Nanobody substitutions against an ArsR/SmtB family regulator

A lone tryptophan, the only one in this bacterial metalloregulator of the ArsR/SmtB family, sat on a strand at the binding site, which also took in acidic loop residues and a helical surface. The binder was a nanobody. Every structure here was modelled, and every verdict on binding came from a calculation on the predicted interface, with nothing measured.

Target sequence: MENVLKLMKALSDETKLRIMFLLLEEELCVCELESVLGMEQSRISHALRVLRESGLISERRQAKWMFYKAADLPLALKAYLTEEAETDPRSKGDRIAASELLSSDKPRSKRCPLRDKD

Starting nanobody, numbered sequentially along the chain: QVQLQESGGGLVQPGGSLRLSCAASGDISERHINGWYRQAPGHQRELVAVKNPSGGSIYTESVKGRFTISRDNARKMVYLQMNSLKPEDTAVYYCNARPRSRGSSPFGRPVYWGQGTQVTVSS

Computed backbone of the complex, before any changes:
Amino acid sequence: MENVLKLMKALSDETKLRIMFLLLEEELCVCELESVLGMEQSRISHALRVLRESGLISERRQAKWMFYKAADLPLALKAYLTEEAETDPRSKGDRIAASELLSSDKPRSKRCPLRDKD
Amino acid sequence: QVQLQESGGGLVQPGGSLRLSCAASGDISERHINGWYRQAPGHQRELVAVKNPSGGSIYTESVKGRFTISRDNARKMVYLQMNSLKPEDTAVYYCNARPRSRGSSPFGRPVYWGQGTQVTVSS
Repeated sequence: MENVLKLMKALSDETKLRIMFLLLEEELCVCELESVLGMEQSRISHALRVLRESGLISERRQAKWMFYKAADLPLALKAYLTEEAETDPRSKGDRIAASELLSSDKPRSKRCPLRDKD
Repeated sequence: QVQLQESGGGLVQPGGSLRLSCAASGDISERHINGWYRQAPGHQRELVAVKNPSGGSIYTESVKGRFTISRDNARKMVYLQMNSLKPEDTAVYYCNARPRSRGSSPFGRPVYWGQGTQVTVSS
């Protein structure tokens, strides 16, 4: 029961849900999430920590960058979240913004500076 | 390297249909994310559709229910089926491919674009 409670508590938050829906399809860093969601870095970083501690997302360090994506979720949960992300208007808007950002001609170094300190 | 070439554009009456094709060549795989974008004169390029790695799709609201993106990995083809076309769909349509992996460079992996195909919807 305790693992399910931790997971459900993390997902009962709009900011964490928006992040979760993006990370189901994209691998993103904090600054990309800031740009898409229009939120301060500290709010994004806190949400990511909670999602990671709940087992919902994983992180990968690549050079000086920290990237996040959805963890290997239980099949039923992943299917449910995927369906909700595809139908929810806020999620669709967020995903459009992410796709446009990631297809931008601007180099990543201008979009996402190093995050050596959190 | 990846090269993309669109085809299937043309002139069509309102309510008509077109199927755009995007032929990919080079080092392309299912690890790339494919999309269709469009640009009308005097406007910024806008997203039309993206094929998600999970198999679902993203559509801008103005085309939802009318357009369908699909991908044939064996033939390295990406399609955009456009039904119930309206004059406001008139634009140059571009396909793209970007790697899902972010790589290790601050510059990332390149996004590849086709040259575009004109779609004109006029009464």

In the starting model, CDR2 lay against target E25, R95 and I96, and the framework met the helix carrying target S99 and S103. CDR3 formed salt bridges with target E26 and E32 and rested on the tryptophan, W65.

The first mutant, N52F+F107P, was predicted to bind better and became the working design. In CDR2, F52 lay against target E25 as the asparagine had, perhaps covering more of its aliphatic stem. In CDR3, F107 had only grazed target R108 and S109, and the proline found no stable partner. Binder R100 gained contact with target E25, while P53 and the S54 backbone let go of it. Neither substitution could be credited alone.

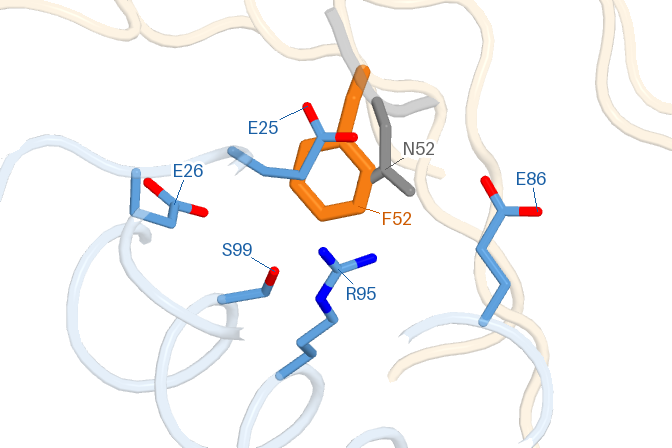
N52F is shown with target E25, E26 and R95, with the old side chain gray, the new one orange and target residues blue. Dashes in these pictures mark polar contacts in a single prediction; the description keeps to bonds found in a majority of the models.

F52N+V111Q was computed to be strongly unfavorable and was dropped. N52 still touched target E25, and Q111 in CDR3 added hydrogen bonds to the backbone of target S103 and S104. However, binder N96 and R98 lost their hydrogen bonds to target S103 and S99, and I58 left target I96. The new polar contacts may have come at the expense of a better fit along the helix.

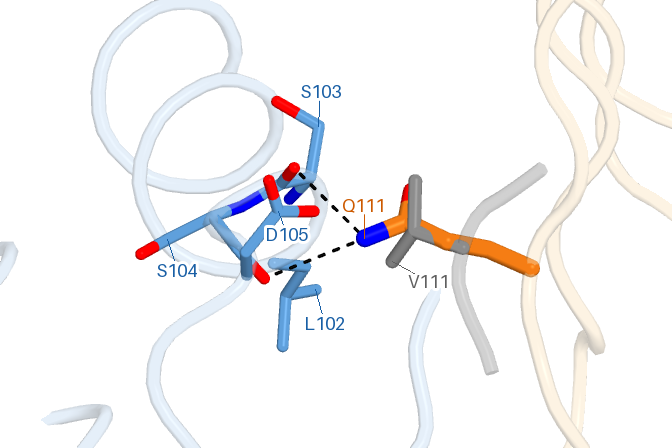
V111Q is shown with target L102, S103, S104 and D105.

I33V+S54A underperformed in silico and was not kept. Alanine in CDR2 lacked the hydroxyl with which S54 had hydrogen-bonded to target E25, a plausible cost beside a carboxylate. The shorter V33 in CDR1 also gave up faint contacts with target E25 and E26, so either substitution could have contributed.

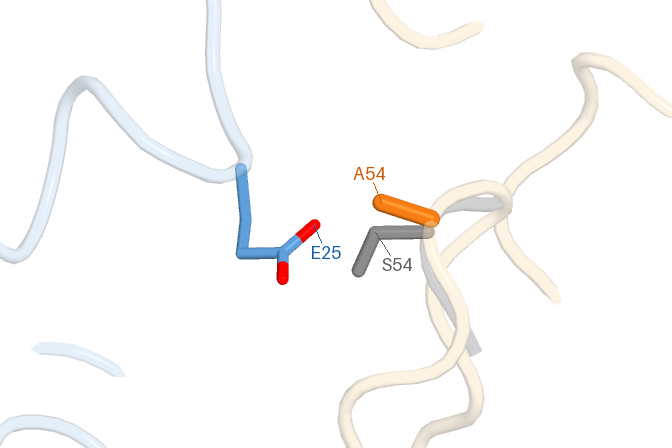
S54A is shown with target E25.

R98L+P107S, both in CDR3, gave a large predicted loss and was discarded. Leucine preserved the packing on target L102 but could supply neither the arginine's salt bridge to E26 nor its hydrogen bond to S99. That seemed the likelier cause, although binder R109 picked up a salt bridge to target E26. Binder S107 only brushed the target's C-terminal tail.

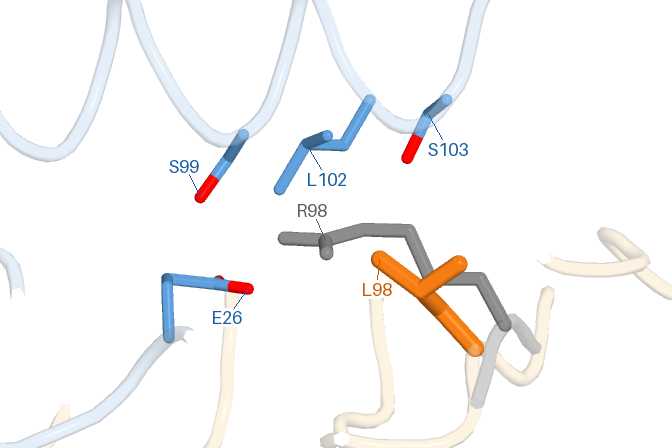
R98L is shown with target E26, S99, L102 and S103.

P107E alone made no clear predicted difference, so the proline stayed. Where it had lacked a stable contact, the glutamate lay against target residues 107 to 109 and hydrogen-bonded to R108 and S109. Polar contacts with a probably flexible tail may have barely repaid the cost of shedding water.

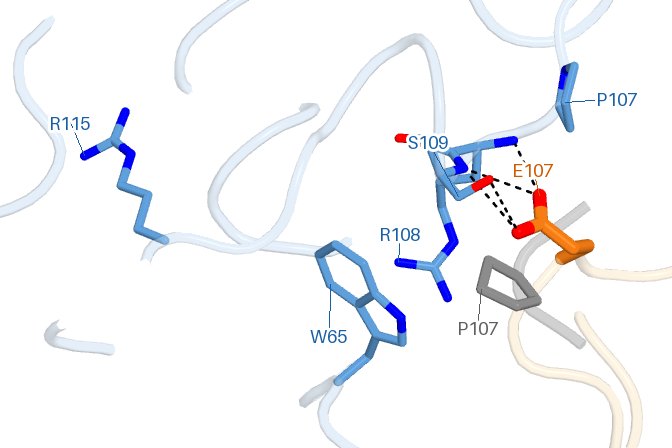
P107E is shown with target W65, P107, R108 and S109.

S57D+R100A was computed to be neutral and was not adopted. In CDR2, position 57 traded a glancing contact with target E86 for one with R95. In CDR3, R100 had rested on target E25, whereas the alanine lay on E26 and made a backbone-to-backbone hydrogen bond with E27. The pose shifted, perhaps compensating for the missing arginine.

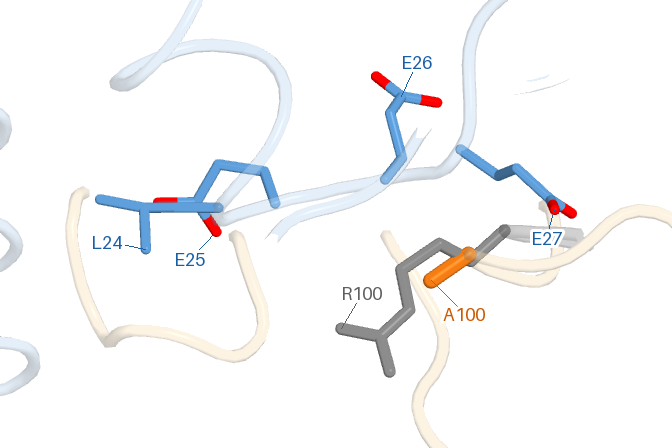
R100A is shown with target L24, E25, E26 and E27.

V111Y performed about as well as the working design in silico, and the valine was retained. It had sat on target S103, while the longer tyrosine reached L102, packing on it and hydrogen-bonding to its backbone. Binder N96 lost its bond to target S103 and L47 left target I96, so gains and losses may have cancelled.

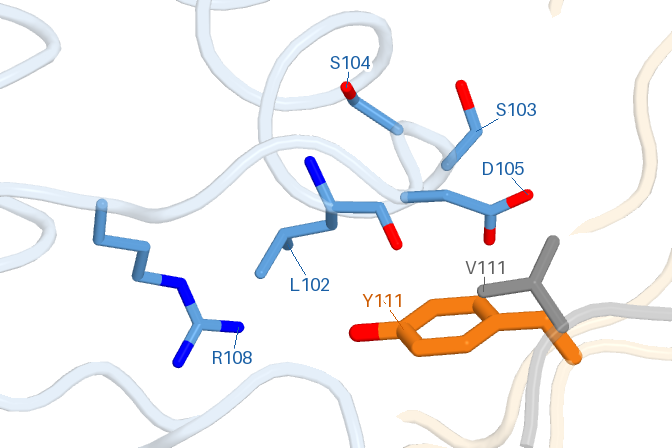
V111Y is shown with target L102, S103 and S104.

I58L was a predicted gain and joined the working design. The isoleucine in CDR2 had packed on target R95 and I96, and leucine kept that footing while extending to K92. Lysine and arginine have long hydrocarbon stems that can form a nonpolar patch with a neighboring isoleucine. Moving the side chain's branch one carbon outward apparently suited that patch.

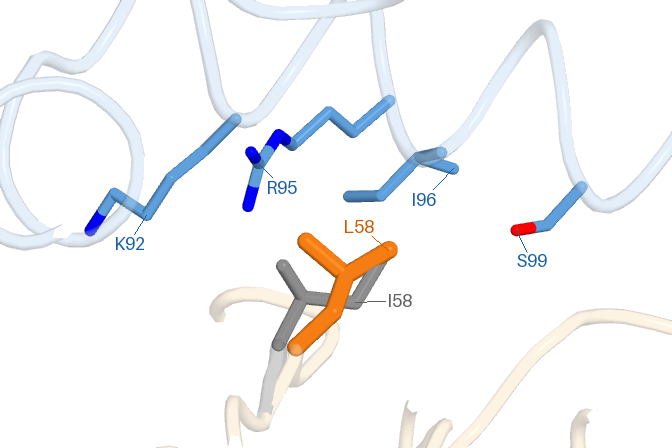
I58L is shown with target K92, R95, I96 and S99.

S101G in CDR3 was predicted to be harmless but no improvement, and was left out. The serine had only skimmed target E27 and R60, while glycine made a backbone hydrogen bond to R60. The hydroxyl seemed dispensable.

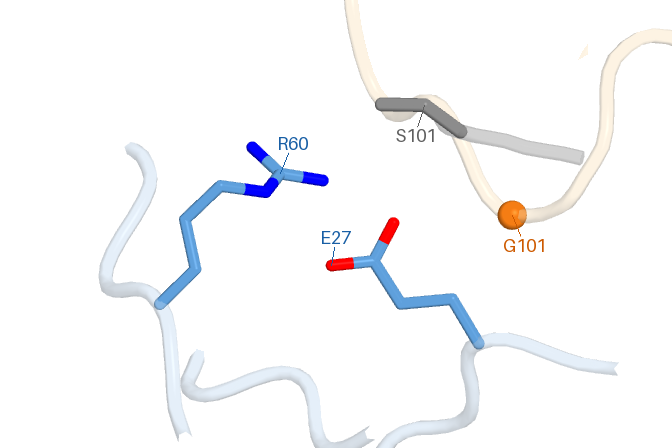
S101G is shown with target E27 and R60.

P106S left predicted binding about the same and was not carried forward. This CDR3 proline had lain on target W65, a common pairing of rings, whereas serine made a backbone hydrogen bond to target Q62. One contact may simply have replaced the other.

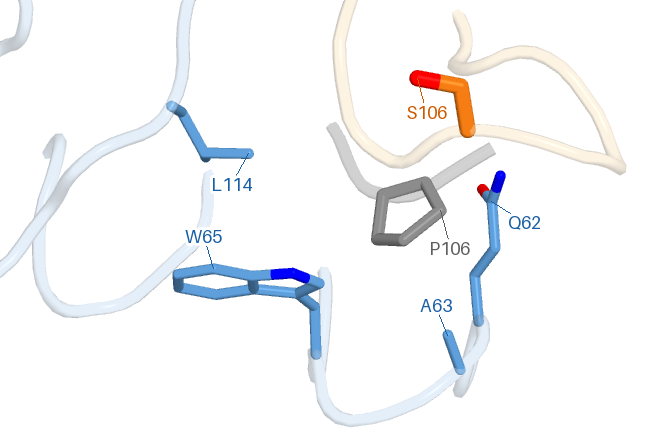
P106S is shown with target Q62, A63 and W65.

S57T+R100A was neutral in silico and was set aside. Threonine grazed target E86 just as serine had, and alanine gave up the arginine's contact with target E25 for a faint one with E27. Having been removed again without evident cost, binder R100 looked nonessential despite its acidic neighbors.

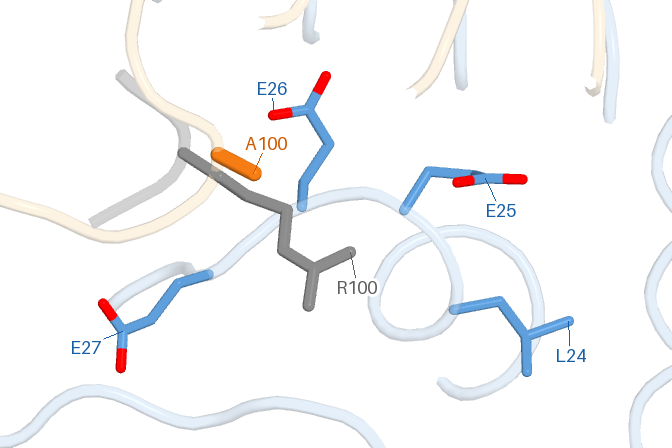
R100A is shown with target L24, E25, E26 and E27.

With S104G, predicted binding hardly moved, and the serine remained. The CDR3 backbone at both 103 and 104 lost its hydrogen bonding to target Q62, and the glycine made only light contacts, including with target W65 and F67. Those bonds apparently contributed little.

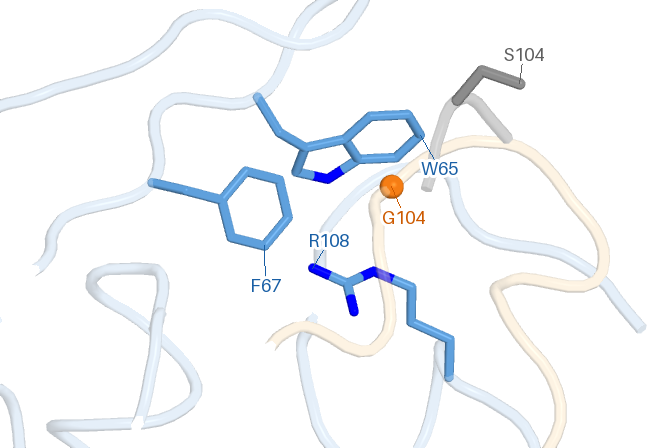
S104G is shown with target W65, F67 and R108, with the old binder laid onto the new pose.

F52N+L58E was predicted to bind far worse and was rejected. The complex could not be modelled with confidence, so no new contacts could be read. The mutant removed both the ring against target E25 and the leucine against target K92, R95 and I96. Glutamate might have seemed a match for those basic residues, but the result suggested that nonpolar packing mattered more at one or both positions.

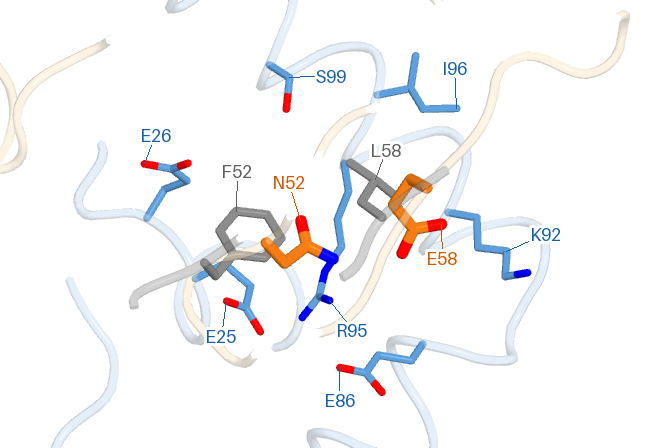
F52N+L58E is shown with target E25, K92, R95 and I96.

L58F was computed to be unfavorable, and the leucine stayed. Phenylalanine still lay on target R95 and I96 but lost K92. Since isoleucine had also missed K92, shape seemed to matter here more than hydrophobic bulk.

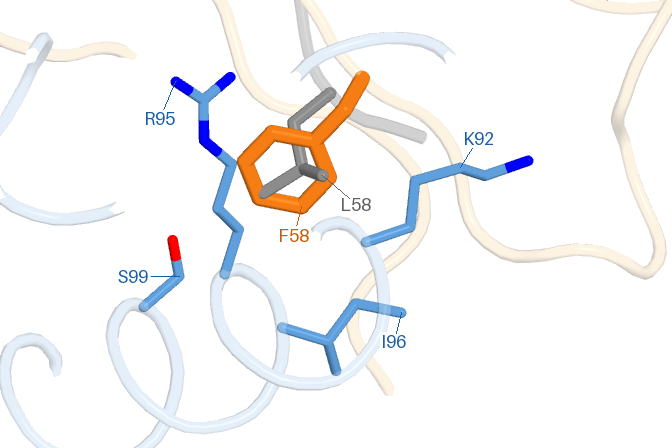
L58F is shown with target K92, R95, I96 and S99.

I33L+G103P was predicted to be harmful and was not retained. L33 lost the isoleucine's slight contacts with target E25 and E26. In CDR3, the glycine's backbone hydrogen bond to target Q62 disappeared with proline, which has no amide hydrogen and restricts the chain. That bond had been lost harmlessly before, so the wider disturbance may have mattered more: binder E61 lost its salt bridge to target K92, and R98 its hydrogen bond to target S99.

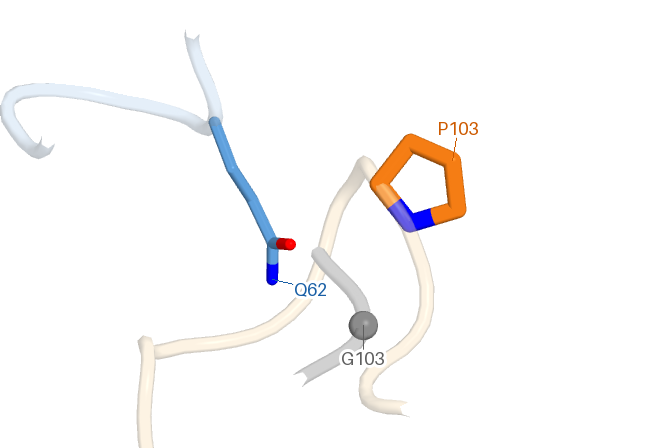
G103P is shown with target Q62, with the old binder laid onto the new pose.

S101L was computed to be neither favorable nor unfavorable and was not adopted. Leucine packed on target E27, which serine had only skimmed, and binder R102 regained a backbone hydrogen bond to target R60. With glycine, serine and leucine all comparable, the position seemed permissive.

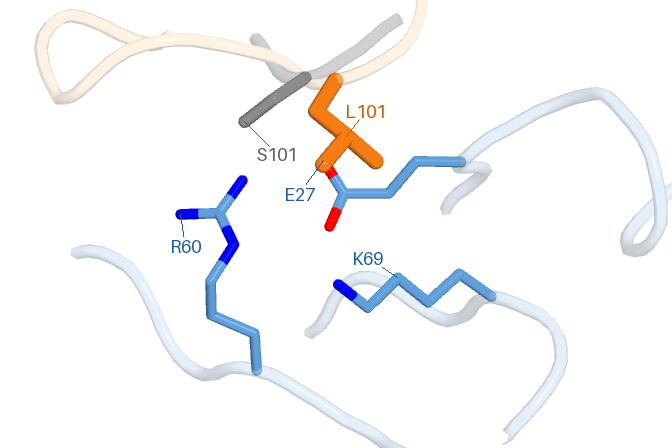
S101L is shown with target E27, R60 and K69.

The best design overall was N52F+I58L+F107P, predicted to bind far better than the start. Its interface was modelled with confidence, and in that model binder P107 rested on target W65 and L114.

Final sequence: QVQLQESGGGLVQPGGSLRLSCAASGDISERHINGWYRQAPGHQRELVAVKFPSGGSLYTESVKGRFTISRDNARKMVYLQMNSLKPEDTAVYYCNARPRSRGSSPPGRPVYWGQGTQVTVSS

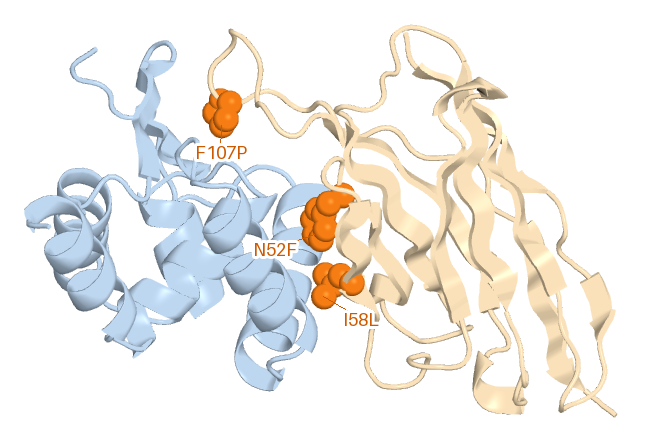
The whole final complex is shown with the target pale blue, the binder pale orange and the side chains that differ from the start as orange spheres.

Taken together, the predictions favored nonpolar packing from CDR2, supported by well-placed polar groups. The clearest preference was for leucine at binder position 58, against target K92, R95 and I96. They also favored phenylalanine at 52 and serine at 54 beside target E25, and arginine at 98 bridging target E26 and S99, although these were only changed in pairs. Binder Y37, N96 and W113 around target S103, and R102 against target E32 and F67, completed the core of the modelled interface but were never varied.

Binder positions 57, 100, 101, 104, 106 and 107 tolerated change, and extra hydrogen bonds from the CDR3 tip brought no predicted benefit. The predictions argued against phenylalanine at 58 and, less certainly because the substitutions came together, against glutamate there, asparagine at 52, leucine at 98, proline at 103, glutamine at 111 and replacing I33.